Editing a helical minibinder against an Ilumatobacter repeat protein

The starting design is a 76-residue minibinder that lays two helices against a mostly helical surface. Its target is a tetratrico peptide repeat group 5 domain-containing protein from Ilumatobacter, possibly just one domain of it.

Target: MNVVDTEIAELRSEVERNPNDSFLRCNLAQLLASVGDHQAAMLHLGAAMQHARGPVAAGCVVAAIRIVTDDYARLWQLPAPSPDVALLSA

Starting design: PSEEERIEFLEILEMLLELAIKFKEDLEEYYEEYILPGPDEPDGEEAEEEYKKIKKQINKAIKDVKKFIEIIKKLN

In silico complex, binder last:
């Protein structure tokens, strides 16, 4: 198991213990997106955005927009809008 | 892409755009009320820099999603 998979497992456990911590969910979602699990990433971002405020909420919606636009641009061979603010890749 | 896939994608993008606009307004209110008491605070300069970064990111995300919606509407 590589470093990113270990971090995902650890964050998943932390989210289970703290399910309303939107910051933890956002961090987990970014790691999941970095390994291509965009569906799981979007689930955690959706949950995070229900109660998040301020910079966490802004970061979540920015991450969700990046995931969705990157996925569909790639699938449909469209020009990506601007992917220079990528999700953290570990 | 199928017509059904295009419609679902547009619905997701429009929902994200609405949330981004709402969260941009919340971000401005949050930093004004809770984080930016002024540059004299011990963490005020760092908080102002973080605010500038995230505001730039969300403004860019809003512009990008608007462009992508227009692209998708023109596919058919």
């Amino acid at each position: 198991m590589n470093v990113v998979d270990t971090e995902i497992a650890e964050l998943r456990s932390e989210v289970e213990r703290n399910p309303n911590d939107s910051f933890l969910r956002c961090n987990l979602a970014q790691l999941l997106a970095s390994v291509g699990d965009h569906q799981a990433a979007m689930l955690h971002l959706g949950a995070a955005m229900q109660h998040a405020r301020g910079p966490v909420a802004a970061g979540c919606v920015v991450a969700a927009i990046r995931i969705v636009t990157d996925d569909y641009a790639r699938l449909w061979q469209l020009p990506a809008p601007s992917p220079d603010v990528a999700l953290l890749s570990a | 892409p199928s017509e059904e896939e295009r419609i679902e994608f547009l619905e997701i993008l429009e929902m994200l755009l609405e949330l981004a606009i709402k969260f941009k307004e919340d971000l401005e209110e949050y930093y004004e009320e809770y984080i930016l008491p002024g540059p004299d605070e011990p963490d005020g300069e760092e908080a102002e820099e973080e605010y500038k970064k995230i505001k730039k990111q969300i403004n860019k995300a809003i512009k990008d999603v608007k462009k992508f919606i227009e692209i998708i509407k023109k596919l058919n």

The binder's first helix sets Phe9, Ile12, Leu13, Leu16, Ala20 and Phe23 along a largely nonpolar strip that includes target Trp76, Tyr72, Val68 and Val61. Binder Asp26 forms a salt bridge with target Arg53, and the second helix adds contacts through Ile58, Ala61 and Phe68, among others.

Every structure and binding effect described here is computed rather than measured. Each trial edits the parent, the best binder so far, and edits are carried forward only if predicted binding improves.

Trial 1. Problem: What does R6Q, early in the first helix, do? Solution: Predicted binding is essentially unchanged. Gln6 rests against target Trp76 as Arg6 does, which suggests that this contact needs no positive charge.

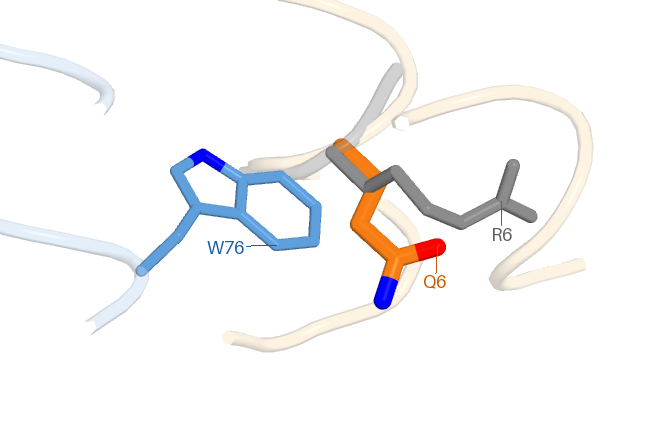
R6Q beside target Trp76, with the old side chain gray, the new one orange and the target blue. Here and below, any dashes link polar atoms that lie close in one sampled model; the text goes by what most predictions agree on, which may be fewer bonds.

Trial 2. Problem: How do L13V and A20K in the first helix fare with K60E in the second? Solution: The calculation strongly disfavors them and finds no reliable pose. In the parent, Leu13 meets target Val68, Ala20 meets target Val61, and Lys60 has no steady partner. A long, charged lysine may fit poorly against valine, but its effect is not isolated.

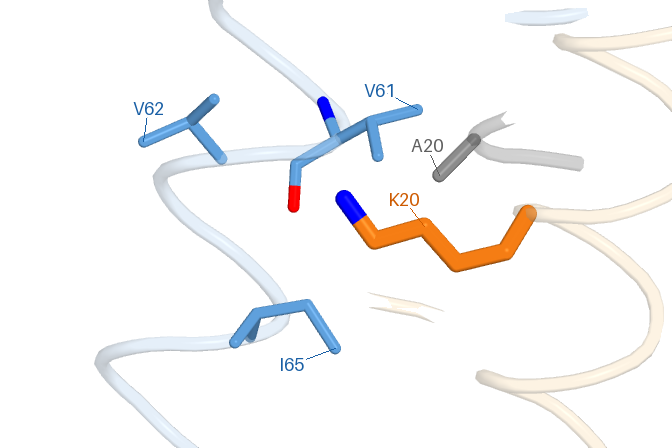
A20K with target Val61, Val62 and Ile65.

Trial 3. Problem: What follows when L13F alone puts an aromatic ring into the first helix? Solution: Predicted binding is improved, and this design becomes the parent. Leu13 touches only target Val68, whereas Phe13 also reaches Thr69 and Tyr72. The broader ring probably fills this patch better. Binder Phe9 also gains target Asp71, although binder Leu27 and Phe68 shed some contacts.

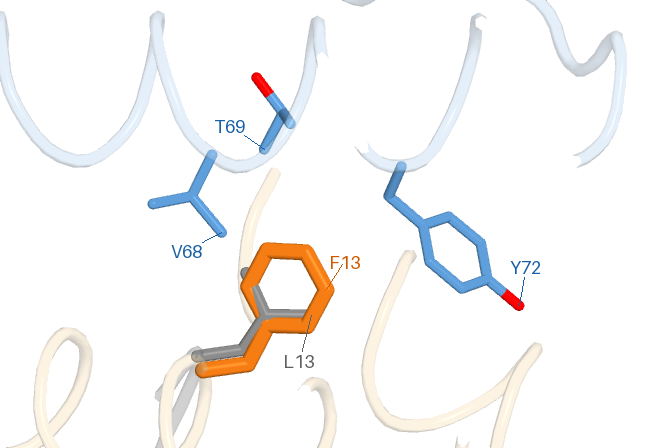
L13F with target Val68, Thr69 and Tyr72.

Trial 4. Problem: What if the first helix takes F13H, L16A and L19M? Solution: Predicted binding is greatly reduced. His13 keeps only target Val68, and Ala16 keeps target Ala64 while losing Ile65 and Val68. The pose shifts, with Met19 reaching beyond target Met49 to residues including Met42 and Leu45. These gains apparently cannot replace nonpolar bulk at the center.

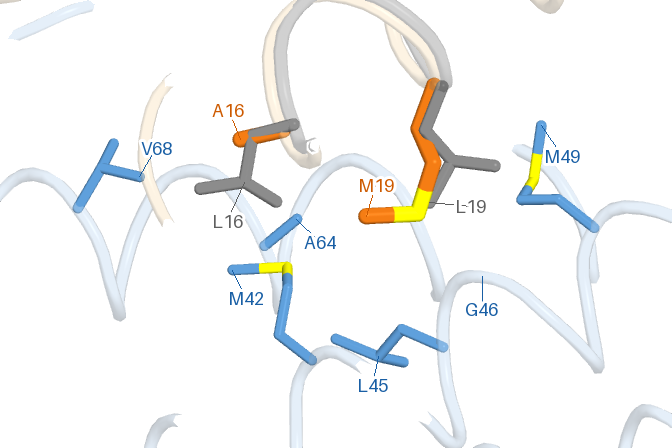
L19M and L16A with target Met42, Met49, Ala64 and Val68, the old binder overlaid on the new pose.

Trial 5. Problem: Where does D26N in the first helix lead, joined by Q57W and L75V in the second? Solution: The set is heavily disfavored by the calculation, and placement becomes uncertain. The parent's Asp26 pairs with target Arg53 and hydrogen-bonds to the Gly54 backbone, while its Gln57 and Leu75 only graze target Val62 and Tyr72, respectively. Neutral asparagine cannot keep the salt bridge, and tryptophan may crowd the interface; either could matter.

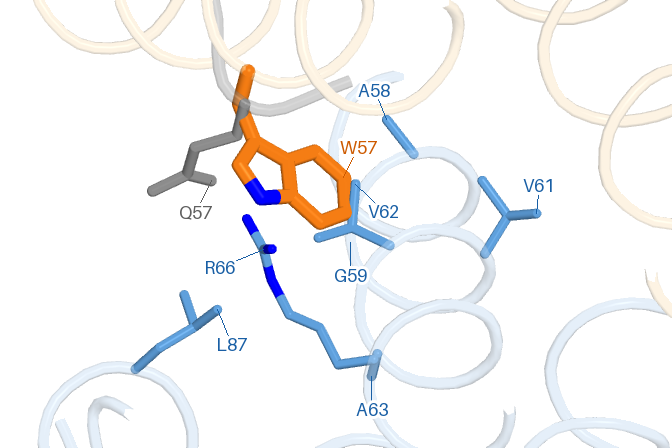
Q57W overlaid on the parent's pose, near target Ala58, Val62 and Arg66.

Trial 6. Problem: What comes of F23I and Y30W in the first helix plus I72W in the second? Solution: Predicted binding is reduced. Ile23 trades target Met49 for Ala58, Trp30 stays on target Gly54 and Pro55, and binder Trp72 adds a hydrogen bond to target Tyr72. Binder Ala61 loses target Val62. The lost packing may outweigh the new bond.

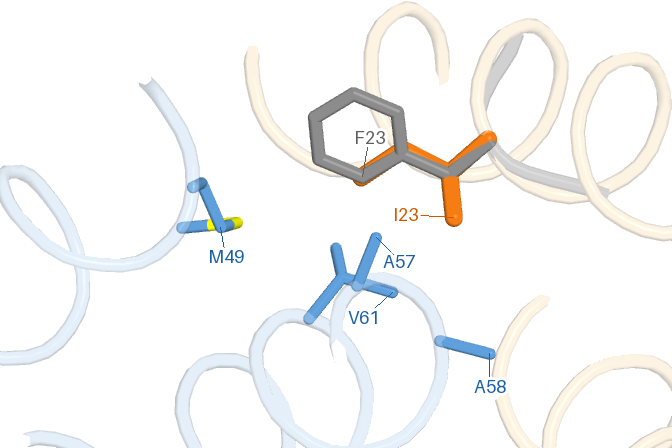
F23I with target Met49, Ala57, Ala58 and Val61, both binders in the new pose.

Trial 7. Problem: How does E33Y in the first helix combine with Q57I and A61I in the second? Solution: Predicted binding stays about level. Tyr33 exchanges a salt bridge to target Arg53 for packing there and hydrogen bonds to the target backbone. Ile57 settles onto target Val62, and Ile61 swaps that residue for target Arg66. However, the pose shifts and binder Phe9 and Ile12 leave target Val68, so gains and losses may cancel.

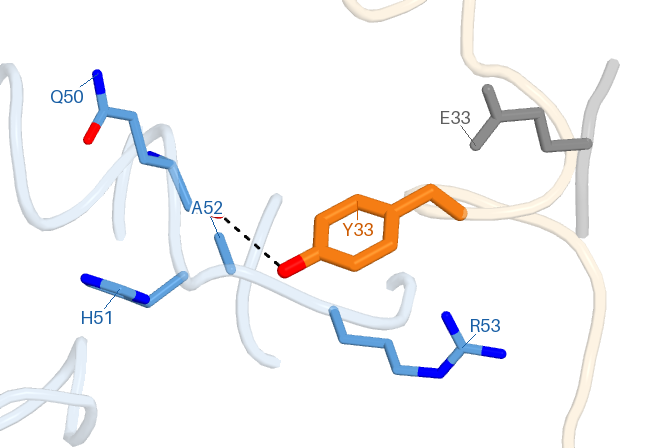
E33Y with target Gln50, Ala52 and Arg53, both binders in the new pose.

Trial 8. Problem: Does F68M in the second helix make a difference? Solution: The calculation has no clear preference. Met68 retains target Thr69 and Tyr72 and loses Pro81, so a flexible nonpolar chain seems an adequate substitute for the ring.

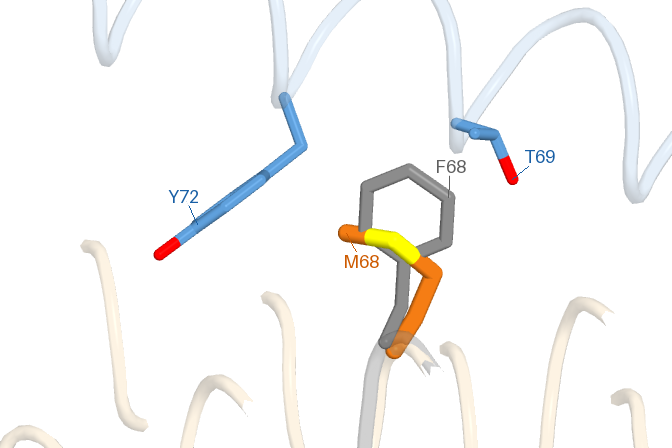
F68M with target Thr69 and Tyr72, both binders in the new pose.

Trial 9. Problem: What about L16A in the first helix with K60L and F68L in the second? Solution: Predicted binding is sharply reduced. Leu16 covers target Ala64, Ile65 and Val68, but in a shifted pose Ala16 merely brushes target Met42 and Met49. Leu60 finds target Arg66, and Leu68 keeps target Thr69 and Tyr72. As in trial 4, shortening Leu16 may unseat the helix, though neither trial tests it alone.

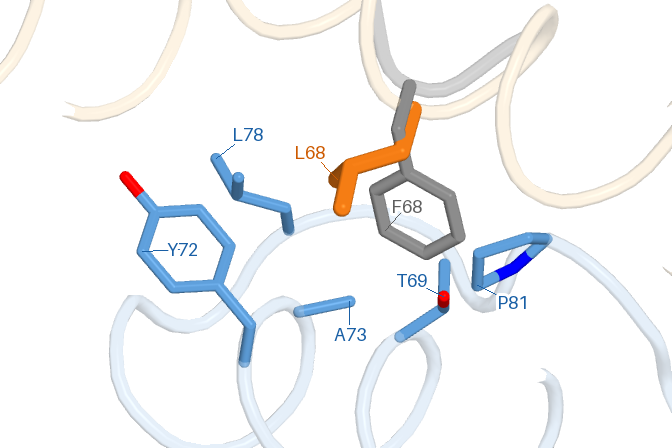
F68L with target Thr69, Tyr72 and Pro81, both binders in the new pose.

Trial 10. Problem: How does the first helix respond to F9S, L16P and Y30R? Solution: The calculation strongly disfavors the variant, leaving its position unresolved. The parent's Phe9 spans target Val68 to Trp76, its Leu16 sits centrally, and its Tyr30 covers target Gly54 and Pro55. Serine removes a broad nonpolar surface and proline tends to break helices, so several causes are plausible.

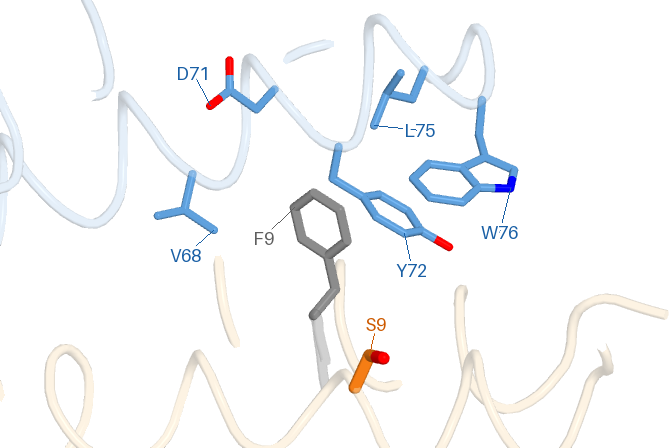
F9S overlaid on the parent's pose, with target Val68, Tyr72 and Trp76.

Trial 11. Problem: What happens with R6Q and I12Q in the first helix and N76M at the binder's tail? Solution: The calculation favors the trio, which joins L13F in the new parent. Gln6 has only a light touch on target Trp76, Gln12 keeps target Val68, and Met76, like the asparagine, has no steady partner. Binder Pro1 gains target Leu75, but the contacts do not clearly explain the improvement or single out an edit.

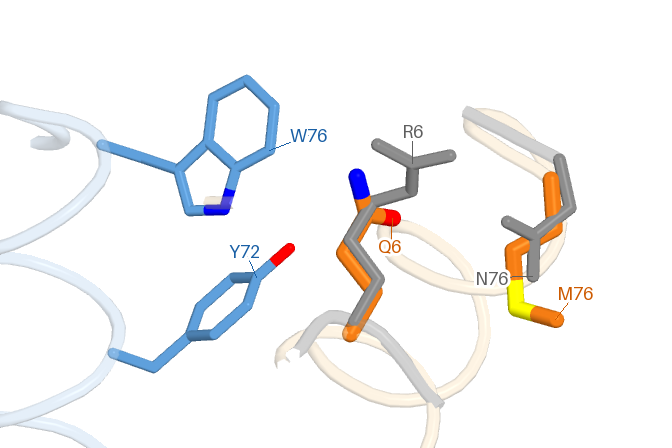
R6Q and N76M with target Tyr72 and Trp76.

Trial 12. Problem: What is the effect of F13M in the first helix? Solution: Predicted binding is reduced. Met13 holds target Val68 and Tyr72 but loses Thr69, and binder Phe9 loses target Val68 and Asp71. With trial 3, this suggests that phenylalanine's shape matters here beyond its nonpolar character.

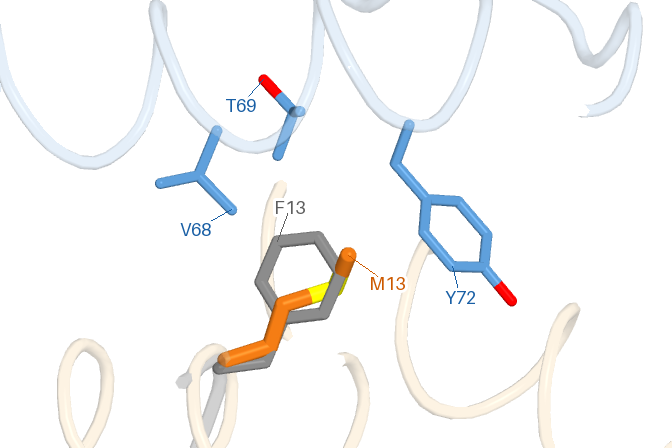
F13M with target Val68, Thr69 and Tyr72.

Trial 13. Problem: How do F9L and F13Y in the first helix fare with A61S in the second? Solution: They are strongly disfavored by the calculation. Leu9 retains only target Tyr72. Tyr13 hydrogen-bonds to target Thr69 and touches Met42, but leaves Val68 and Tyr72. Ser61 loosens from target Val62 and Ile65. A hydrogen bond seems poor compensation for so much nonpolar contact.

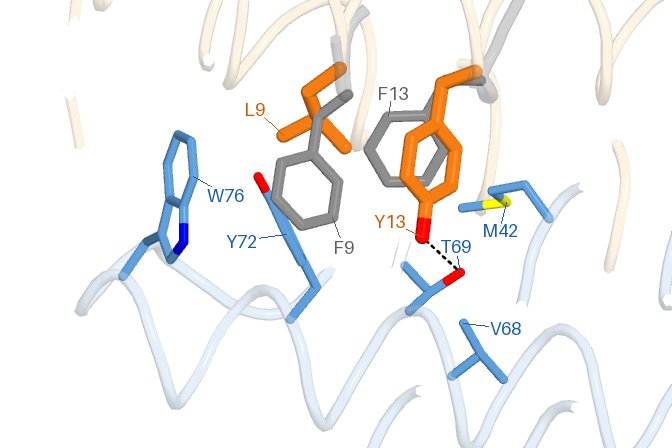
F13Y and F9L with target Met42, Thr69 and Tyr72, both binders in the new pose.

Trial 14. Problem: What do Q6N, F9W and L16F do in the first helix? Solution: Predicted binding is greatly reduced, and no dependable pose emerges. The parent's Gln6 is peripheral, but its Phe9 and Leu16 both bear on target Val68. Larger side chains may overfill these sites.

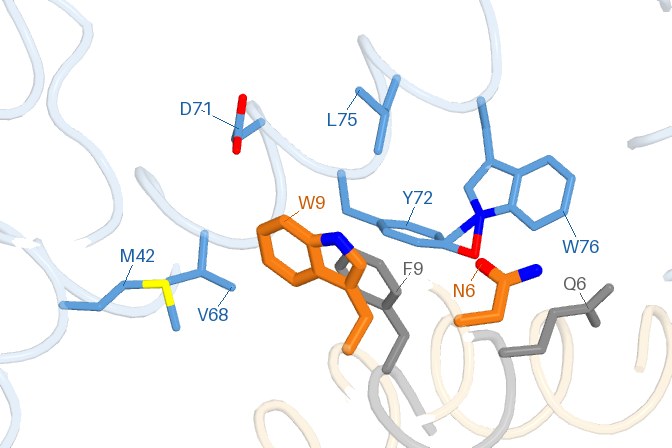
F9W and Q6N with target Val68, Tyr72 and Trp76.

Trial 15. Problem: What if that helix carries F9V, Q12H and L19Y? Solution: The calculation disfavors this by a wide margin. Val9 touches target Tyr72 and Trp76 but gives up Val68, Asp71 and Leu75. As the pose shifts, His12 moves from target Val68 to Gln39 and Met42, and Tyr19 lies on target Gly46 and Met49. Drifting off the central strip is a likely cost.

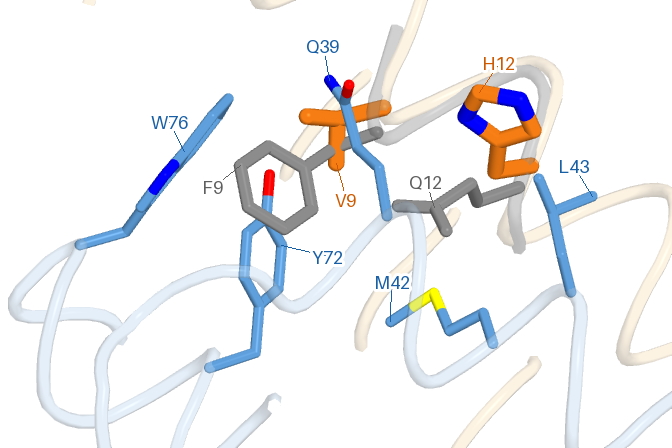
F9V and Q12H with target Gln39, Met42, Tyr72 and Trp76, both binders in the new pose.

Trial 16. Problem: What results from D26Y and L27F in the first helix with F68R in the second? Solution: Predicted binding is steeply reduced, with no trustworthy placement. Tyrosine cannot reproduce Asp26's salt bridge to target Arg53. Phe27 adds bulk where leucine meets target Gly54 and Pro55, and Arg68 brings charge where phenylalanine meets target Thr69 and Tyr72. Any of these could contribute.

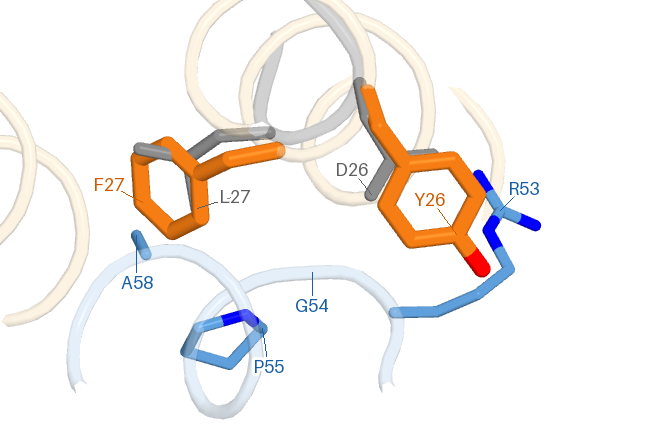
D26Y and L27F overlaid on the parent's pose, with target Arg53, Gly54 and Pro55.

Trial 17. Problem: Does E70A in the second helix matter? Solution: Predicted binding is about the same. Neither Glu70 nor Ala70 makes steady contact with the target, which probably explains the tolerance.

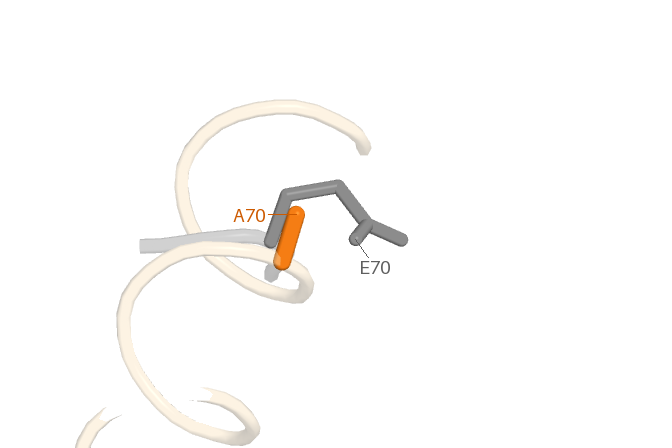
E70A, with no target residue near enough to draw.

Trial 18. Problem: How does F68M fare in the second helix of the present parent? Solution: It again leaves predicted binding practically unchanged. Both side chains meet target Thr69 and Tyr72, so the ring appears dispensable.

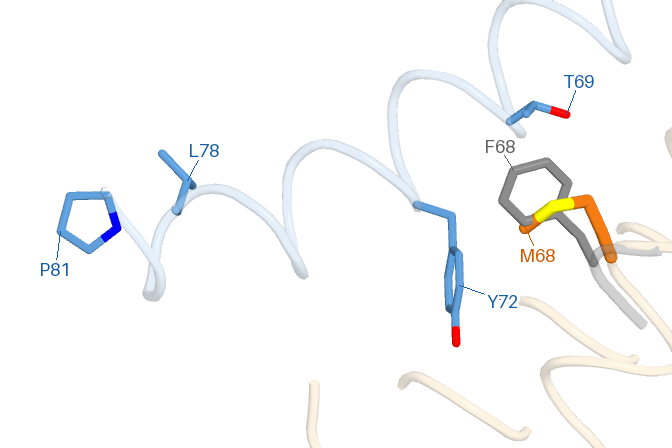
F68M with target Thr69, Tyr72, Leu78 and Pro81.

The best design overall comes from trial 11 and carries R6Q, I12Q, L13F and N76M. The calculation favors it over the start and models its interface with confidence.

Final design: PSEEEQIEFLEQFEMLLELAIKFKEDLEEYYEEYILPGPDEPDGEEAEEEYKKIKKQINKAIKDVKKFIEIIKKLM

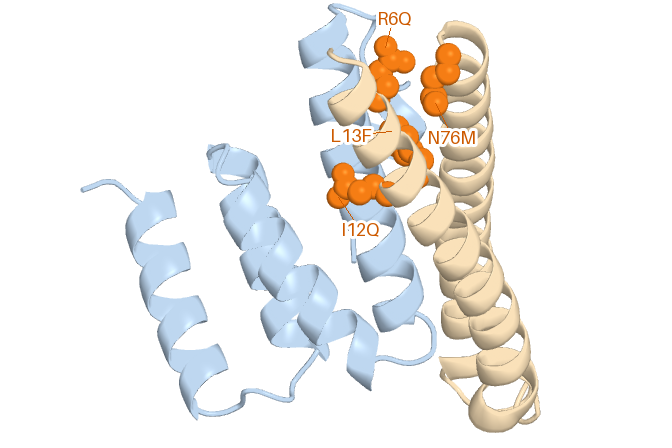
The final complex, with the target pale blue, the binder pale orange and side chains changed from the start as orange spheres.

The predictions favor a binder that covers the target's strip from Val61 to Trp76 with well-fitted nonpolar side chains. The clearest preference is at binder position 13, where phenylalanine outperforms leucine and methionine as single edits. Combined edits suggest, less directly, keeping binder Phe9, Leu16 and Phe23, a small residue at position 20, and acidic Asp26 opposite target Arg53. On the second helix, Ile58 and Ala61 support the interface, position 68 accepts phenylalanine or methionine, and position 70 can lose its charge.

The calculation disfavors combinations that shrink or enlarge binder positions 9 and 16, put polar rings at 13, or remove the charge at 26. New hydrogen bonds, or contacts toward target Met42, bring no predicted gain in designs that give up existing packing.